The target was a DUF6593 domain-containing protein from Ceratobasidiaceae.

Target sequence: MTLVDGFYLIDETGSLTTTQFRDVEDRLTVRLDCTMSRPERAVVMLTVSGGTQSHLVSAPGRPDFHGTIAPDAVLDYGAKGIALGSVQFGRNAMLMDKYLRRSGMSSSSRKFIGSDGMEYKWQSIGDGNDWSLTNAAGYHVADYTRSDVLIPGRRTSCLAICGSWRHLSVEIIASLTIMRHISHHRL

Starting minibinder, 66 residues: EKALADMTDEEFEEYMEEEVEKKLKSLEKIYKENGEDDEEMESKLENRYEHFKEFFKKLRKYYKKN

Folding the sequences together gives this model.
Amino acid sequence: MTLVDGFYLIDETGSLTTTQFRDVEDRLTVRLDCTMSRPERAVVMLTVSGGTQSHLVSAPGRPDFHGTIAPDAVLDYGAKGIALGSVQFGRNAMLMDKYLRRSGMSSSSRKFIGSDGMEYKWQSIGDGNDWSLTNAAGYHVADYTRSDVLIPGRRTSCLAICGSWRHLSVEIIASLTIMRHISHHRL
Amino acid sequence: EKALADMTDEEFEEYMEEEVEKKLKSLEKIYKENGEDDEEMESKLENRYEHFKEFFKKLRKYYKKN
């Protein structure tokens, strides 16, 4: 299995609510847009917005009857520091705690079932800013790295997704964002 | 503290090797916590070495496009 056909997505802002994940070869772009931000509730929408290989990604969004593009995922967070909330892929919603189930391992480790029916595990590494995704067989699927690349005073983050799992890019970005939210709010 | 686009090829190679080693050490810790034996772990780390090198090369190329 080669890694040359995977996605290397720059997280342009590092924000949990408002960013773009843009592939360095323009093969995929996924936007995060914050549509509500209140202490008691925050809503973040994920949309596949472009890229020459966006057709390889399982993306349930579609134009609604008003002609707007429906999001591919919705992250509907509960009150800060109290509850997680729900995640929606297409028409299917579930509680974030059921979607990302705690692992038996200590801190910042959770598992989800992908749309392909397979189990995946997020785990924080180092001091909690970096994340690693593995499948049930222990193969490396994706990693999220906070980079110290300085283009006048900016830090850049990157999500690398191995080629065999490109079809899960929306789910990988959504679950990563929830994991980072949990860590940031110490939930 | 030099941006990737401003590095010479030698500076970038040294930076990349150092950062890749950091990533491999982090993965090694995860694999040990998951109970991987040394042979399985070493094989997985060898496969990831090429992955991380390619990642940094593509990242540098991206930022050199200004």

Plausible as they may seem, all the structures and binding effects described here were computed, not measured.

The first mutant combined Ile30→Val and Tyr31→Leu in the binder's first helix, and predicted affinity was essentially unchanged. The shorter valine still met target Gln123 but no longer reached Ile125, and leucine gave up the tyrosine's faint contact with target His140. Binder Arg48 gained a hydrogen bond to target Ser132, while binder Asn34 lost one to target Lys121. The starting sequence remained the working design.

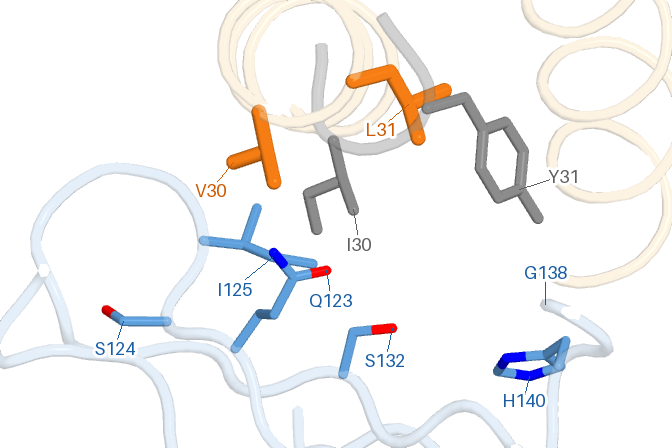
Ile30→Val and Tyr31→Leu near target Gln123, Ile125 and His140, with old side chains gray, new ones orange and target residues blue. These views use one predicted model apiece and draw its polar contacts as dashes; the discussion ignores those that don't recur across predictions.

His51→Phe, in the second helix, was superior by the score and entered the working design. Histidine had rested against target Leu3 and Tyr8; phenylalanine kept Tyr8 and exchanged Leu3 for Ala160 and Cys162. A nonpolar ring probably suited this largely hydrophobic patch better than the polar imidazole did.

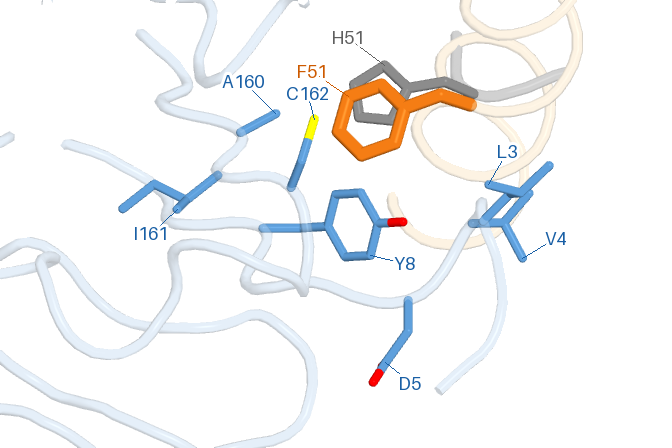
His51→Phe among target Leu3, Tyr8, Ala160 and Cys162.

With Glu1→Trp at the binder's N-terminus, predicted affinity decreased. Glutamate had only grazed target Leu150, whereas tryptophan lay against Val149. That seemingly favorable contact did not explain the loss, and glutamate was kept.

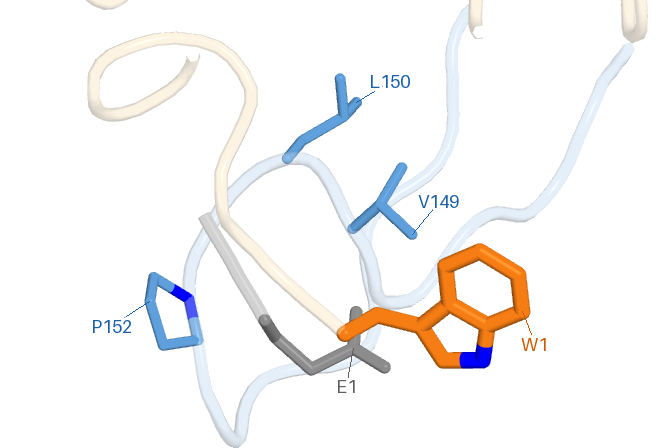
Glu1→Trp beside target Val149, Leu150 and Pro152.

Pairing Ala3→Val in the N-terminal loop with Tyr31→Ala left the score about level. Binder residue 3 traded target Pro152 for Leu150, another nonpolar partner in the same loop. Truncating binder Tyr31 removed only marginal contacts with target Gly138 and His140. Neither substitution was retained.

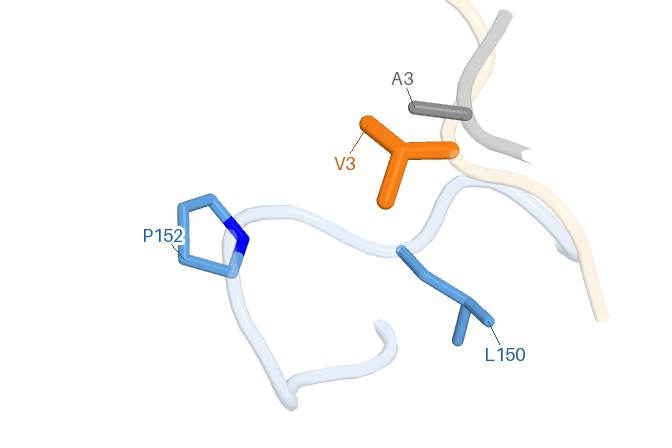
Ala3→Val with target Leu150 and Pro152.

Phe55→Met, in the second helix, increased predicted affinity and was carried forward. Methionine preserved the ring's contacts with target Tyr8, Cys158 and Ala160 and also reached Thr145, perhaps because a flexible chain followed the strand surface more closely. Binder Leu4 and Tyr63 also came into contact with target Leu150.

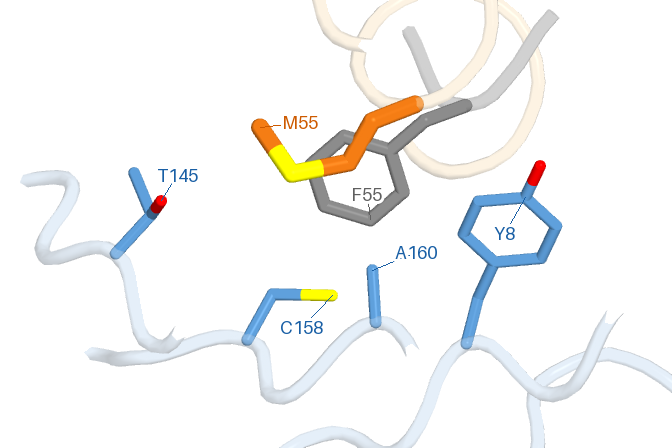
Phe55→Met against target Tyr8, Thr145, Cys158 and Ala160.

The first-helix mutant carrying Lys23→Gln and Asn34→Thr was inferior by the score and was dropped. Lysine had formed a salt bridge with target Asp130 and leaned on Thr145; neutral glutamine offered only a hydrogen bond to Asp130. Threonine lost the asparagine's slight contact with target Lys121. The missing charge pair was the likelier cause, although the substitutions were not tested separately.

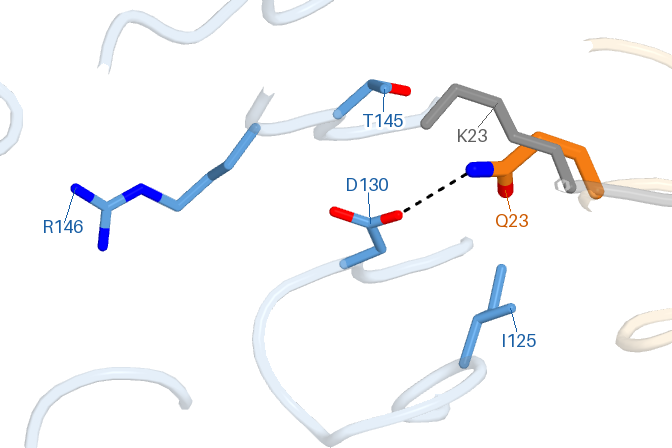
Lys23→Gln near target Asp130 and Thr145.

Glu50→Trp with Tyr63→Val, both in the second helix, made no appreciable difference to predicted affinity. Binder residue 50 stayed peripheral, brushing target Val4 before and Leu3 afterward. Valine kept the tyrosine's contact with target Leu150 but not Ile10, while binder Leu4 gained a backbone-to-backbone hydrogen bond with target Val149, which may have compensated. The working design stood.

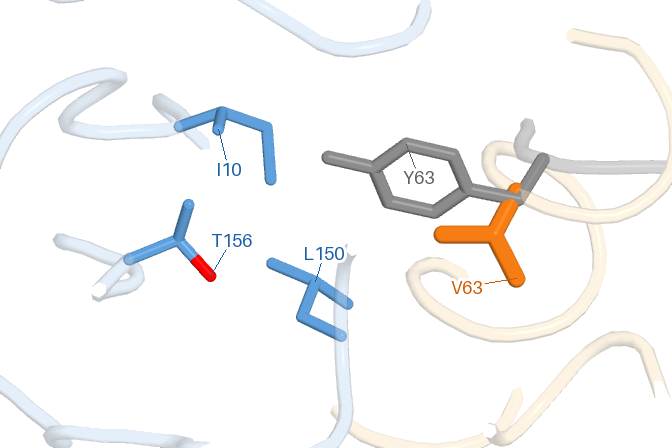
Tyr63→Val beside target Ile10, Leu150 and Thr156.

Tyr62→Lys, late in the second helix, decreased predicted affinity and was discarded. Tyrosine had covered target Ile10 and Val24. Lysine still touched Val24 and hydrogen-bonded to its backbone, but it left Ile10, and binder Tyr63 lost target Leu150. The new polar bond apparently could not replace the hydrophobic coverage.

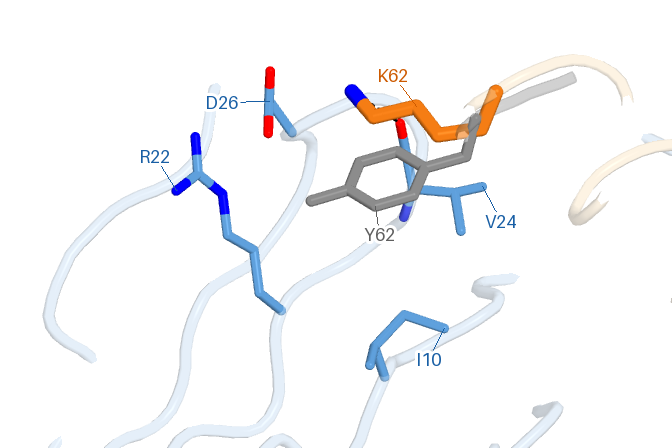
Tyr62→Lys with target Ile10, Arg22 and Val24.

Glu54→Lys, a charge reversal in the second helix, proved superior by the score and was adopted. Glutamate had only skimmed target Val4 and Tyr8, whereas lysine formed a salt bridge with Asp5. A positive side chain presumably complemented this acidic spot better than a negative one.

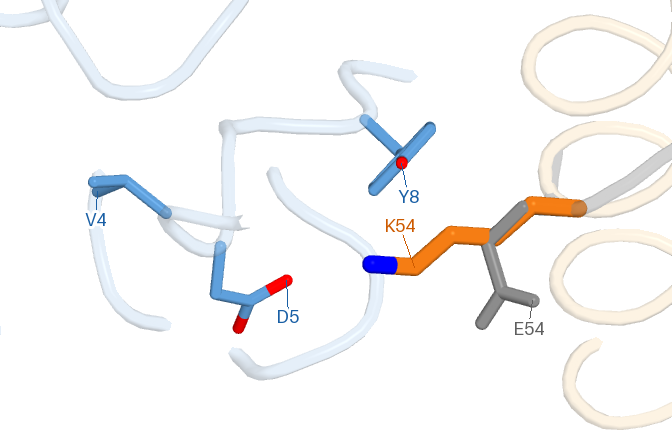
Glu54→Lys near target Val4, Asp5 and Tyr8.

When Arg48→Tyr, Met55→Trp and Phe56→Val were made together in the second helix, predicted affinity decreased sharply. Tyrosine stayed against target His140 but replaced the arginine's salt bridge to Asp143 with a hydrogen bond and packing. Tryptophan kept methionine's partners and extended to target Asp143 and Ala160, while binder Phe52 lost touch with Asp143. Neither side chain at binder position 56 had a stable target contact, so any effect there may have been on the binder's own fold. New interactions, including a salt bridge from binder Lys23 to target Asp143, did not rescue the mutant. No single substitution could be blamed, and none was kept.

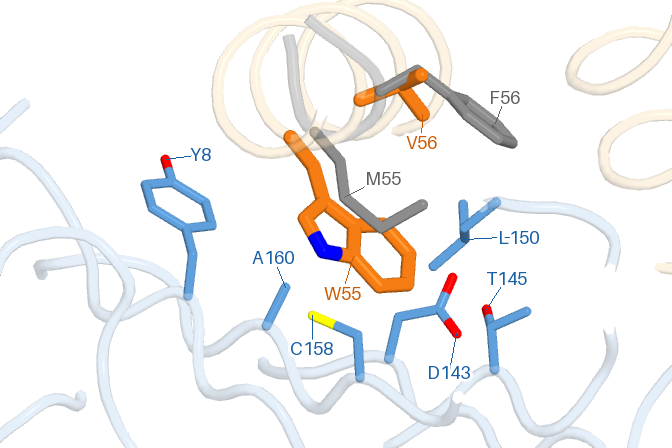
Met55→Trp and Phe56→Val with target Tyr8, Asp143, Thr145 and Leu150.

Lys23→Tyr together with Tyr63→Phe was inferior to the working design by the score and was set aside. Tyrosine at binder position 23 hydrogen-bonded to target Asp143 and touched Thr145, but the lysine's salt bridge to Asp130 and hydrogen bond to Thr145 were gone. Phenylalanine held target Ile10 and Ile151 while losing Thr156. As with glutamine earlier, removing the lysine's charge was a plausible but unisolated cause.

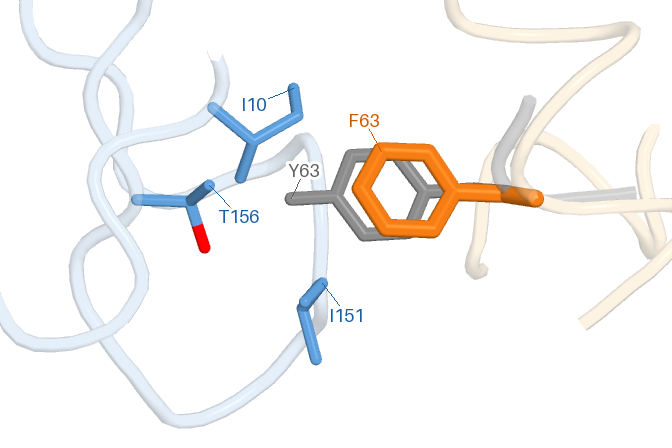
Tyr63→Phe among target Ile10, Ile151 and Thr156.

Tyr15→Leu in the first helix, combined with Phe51→Leu, increased predicted affinity, and both joined the working design. The local contacts hardly accounted for this: binder Leu15 met target Val149 more lightly than tyrosine had, and binder Leu51 left target Asp143, Ala160 and Cys162 for His140. The benefit may have arisen elsewhere, since binder Glu19 gained a hydrogen bond to target Ser147 and contact with Leu150, and binder Leu4 reached target Pro152.

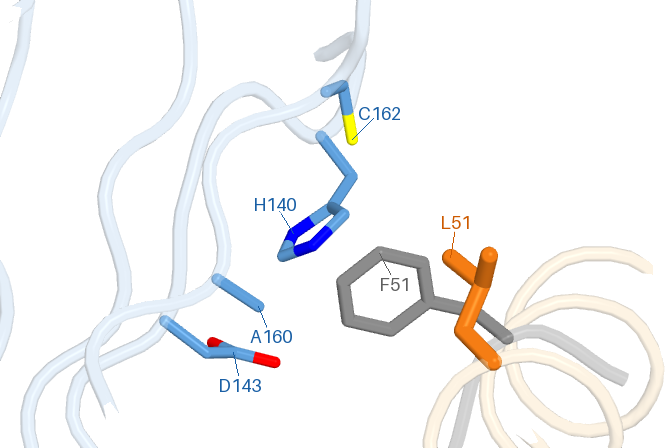
Phe51→Leu near target His140, Asp143, Ala160 and Cys162.

The next mutant carried Ser26→Asp, Ile30→Val and the reversion Leu51→Phe; it was superior by the score and became the working design. In the first helix, aspartate settled against target Gly126, which serine had only brushed, and residue 30 shifted from target Gln123 to Ile125. Phenylalanine recovered target Asp143 and Ala160. Binder Tyr31 gained a hydrogen bond to target His140, although binder Glu19 lost its newly made interactions. The gain could not be assigned to any one substitution.

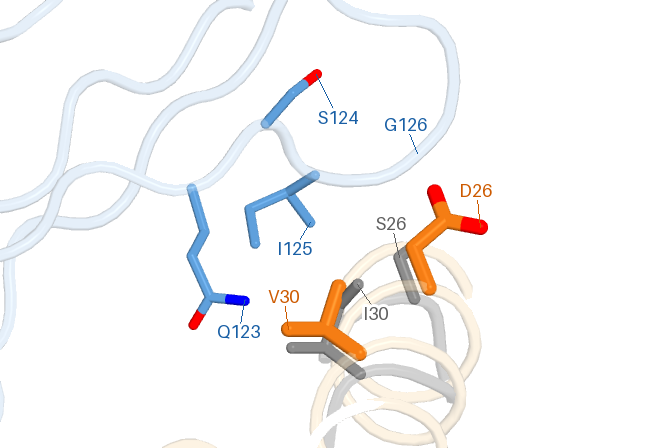
Ile30→Val and Ser26→Asp along target Gln123, Ile125 and Gly126.

After Leu27→Met in the first helix, predicted affinity held steady. Methionine sat more firmly on target Ile125 but lacked leucine's glancing contact with His140. The exchange seemed to bring no net benefit, and leucine stayed.

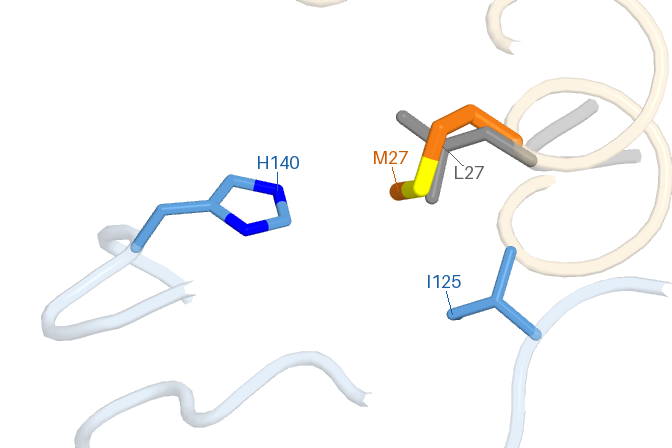
Leu27→Met with target Ile125 and His140.

Leu4→Tyr, in the N-terminal loop, was comparable to the working design by the score and was not adopted. The ring lay against target Ile151 and Pro152, where leucine had scarcely reached Pro152. Extra contact between these possibly mobile loops appeared to be worth little.

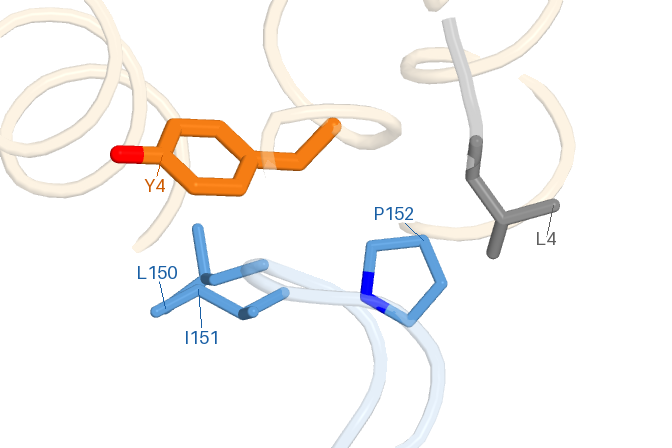
Leu4→Tyr near target Ile151 and Pro152, with the old binder overlaid on the new pose.

Met7→Val in the same binder loop, paired with Tyr62→Trp, decreased predicted affinity, and neither was carried forward. Valine still met target Pro152, and tryptophan still covered target Ile10 and Val24, so the direct contacts gave no explanation. Farther away, binder Tyr31 lost its hydrogen bond to target His140, which may have outweighed new packing by binder Val30, Phe51 and Phe52.

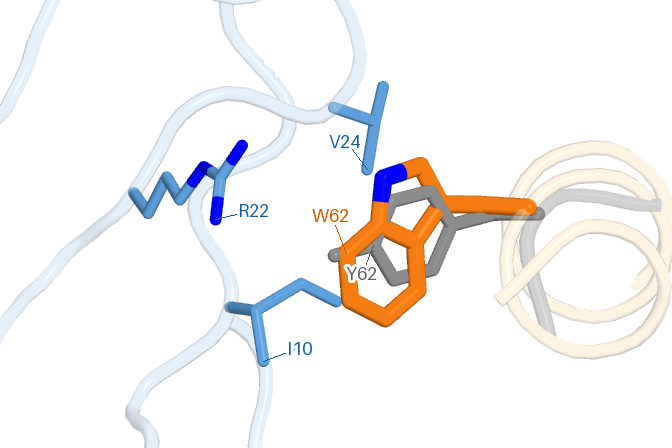
Tyr62→Trp beside target Ile10, Arg22 and Val24.

The charge-conserving pair Glu19→Asp and Arg48→Lys, one in each helix, came out inferior by the score and was not kept. The shorter aspartate lost contact with target Ser147 while remaining near the like charge of Asp148. Lysine preserved the arginine's contact with target His140 and salt bridge to Asp143, and added a hydrogen bond to Ser132. Binder Tyr31 again lost its hydrogen bond to target His140. Side-chain length and shape therefore seemed to matter as well as charge.

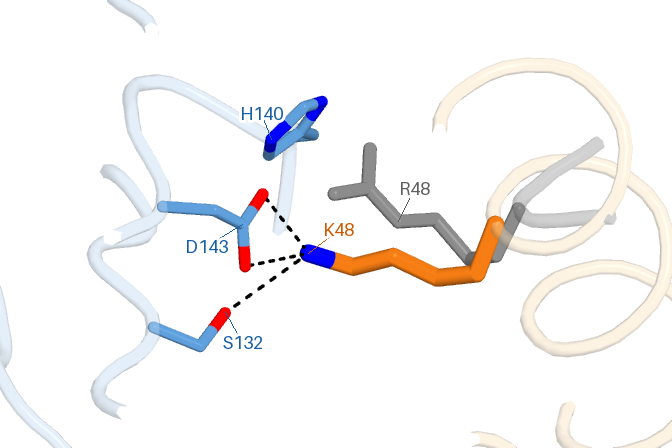
Arg48→Lys with target Ser132, His140 and Asp143.

The best design overall carried Tyr15→Leu, Ser26→Asp, Ile30→Val, His51→Phe, Glu54→Lys and Phe55→Met. It was far superior to the start by the score, and its interface was predicted with confidence.

Final sequence: EKALADMTDEEFEELMEEEVEKKLKDLEKVYKENGEDDEEMESKLENRYEFFKKMFKKLRKYYKKN

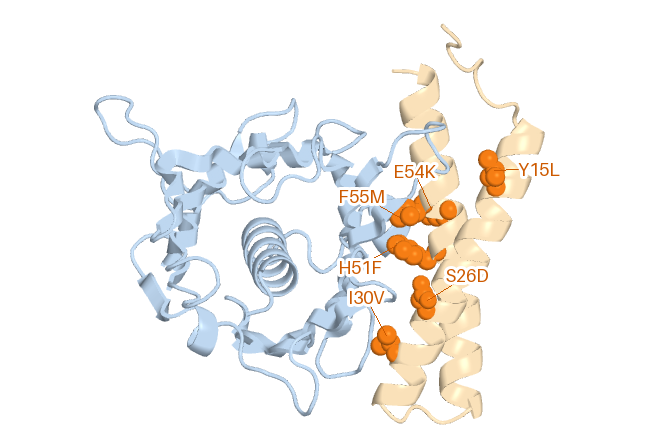
The final complex, with the target pale blue, the binder pale orange and side chains that differ from the start as orange spheres.

The predictions favored a nonpolar face on the binder's second helix: Phe51 by target Ala160, flexible Met55 on target Tyr8 and Thr145, and Tyr62 over target Ile10 and Val24. Leucine at position 51 also featured in an improved mutant. Binder Leu15, Phe56, Leu59 and Tyr63 extended the hydrophobic contact to the target loop from Val149 to Ile151.

Around that face, the predictions favored positive side chains opposite target acids: binder Lys23, Arg48 and Lys58 paired with target Asp130, Asp143 and Glu25, respectively. Lysine was also preferred at binder position 54, although in the final model it touched target Leu3 rather than bridging to Asp5. Binder Tyr31 and Asn34 supplied hydrogen bonds to target His140 and Gln123.

The clearest choices to avoid were lysine at binder position 62 and tryptophan at position 1. Replacing Lys23 or Arg48, or putting tryptophan at 55 or 62, was also disfavored, though only tested in combinations. Larger side chains in the binder's N-terminal loop brought no predicted gain.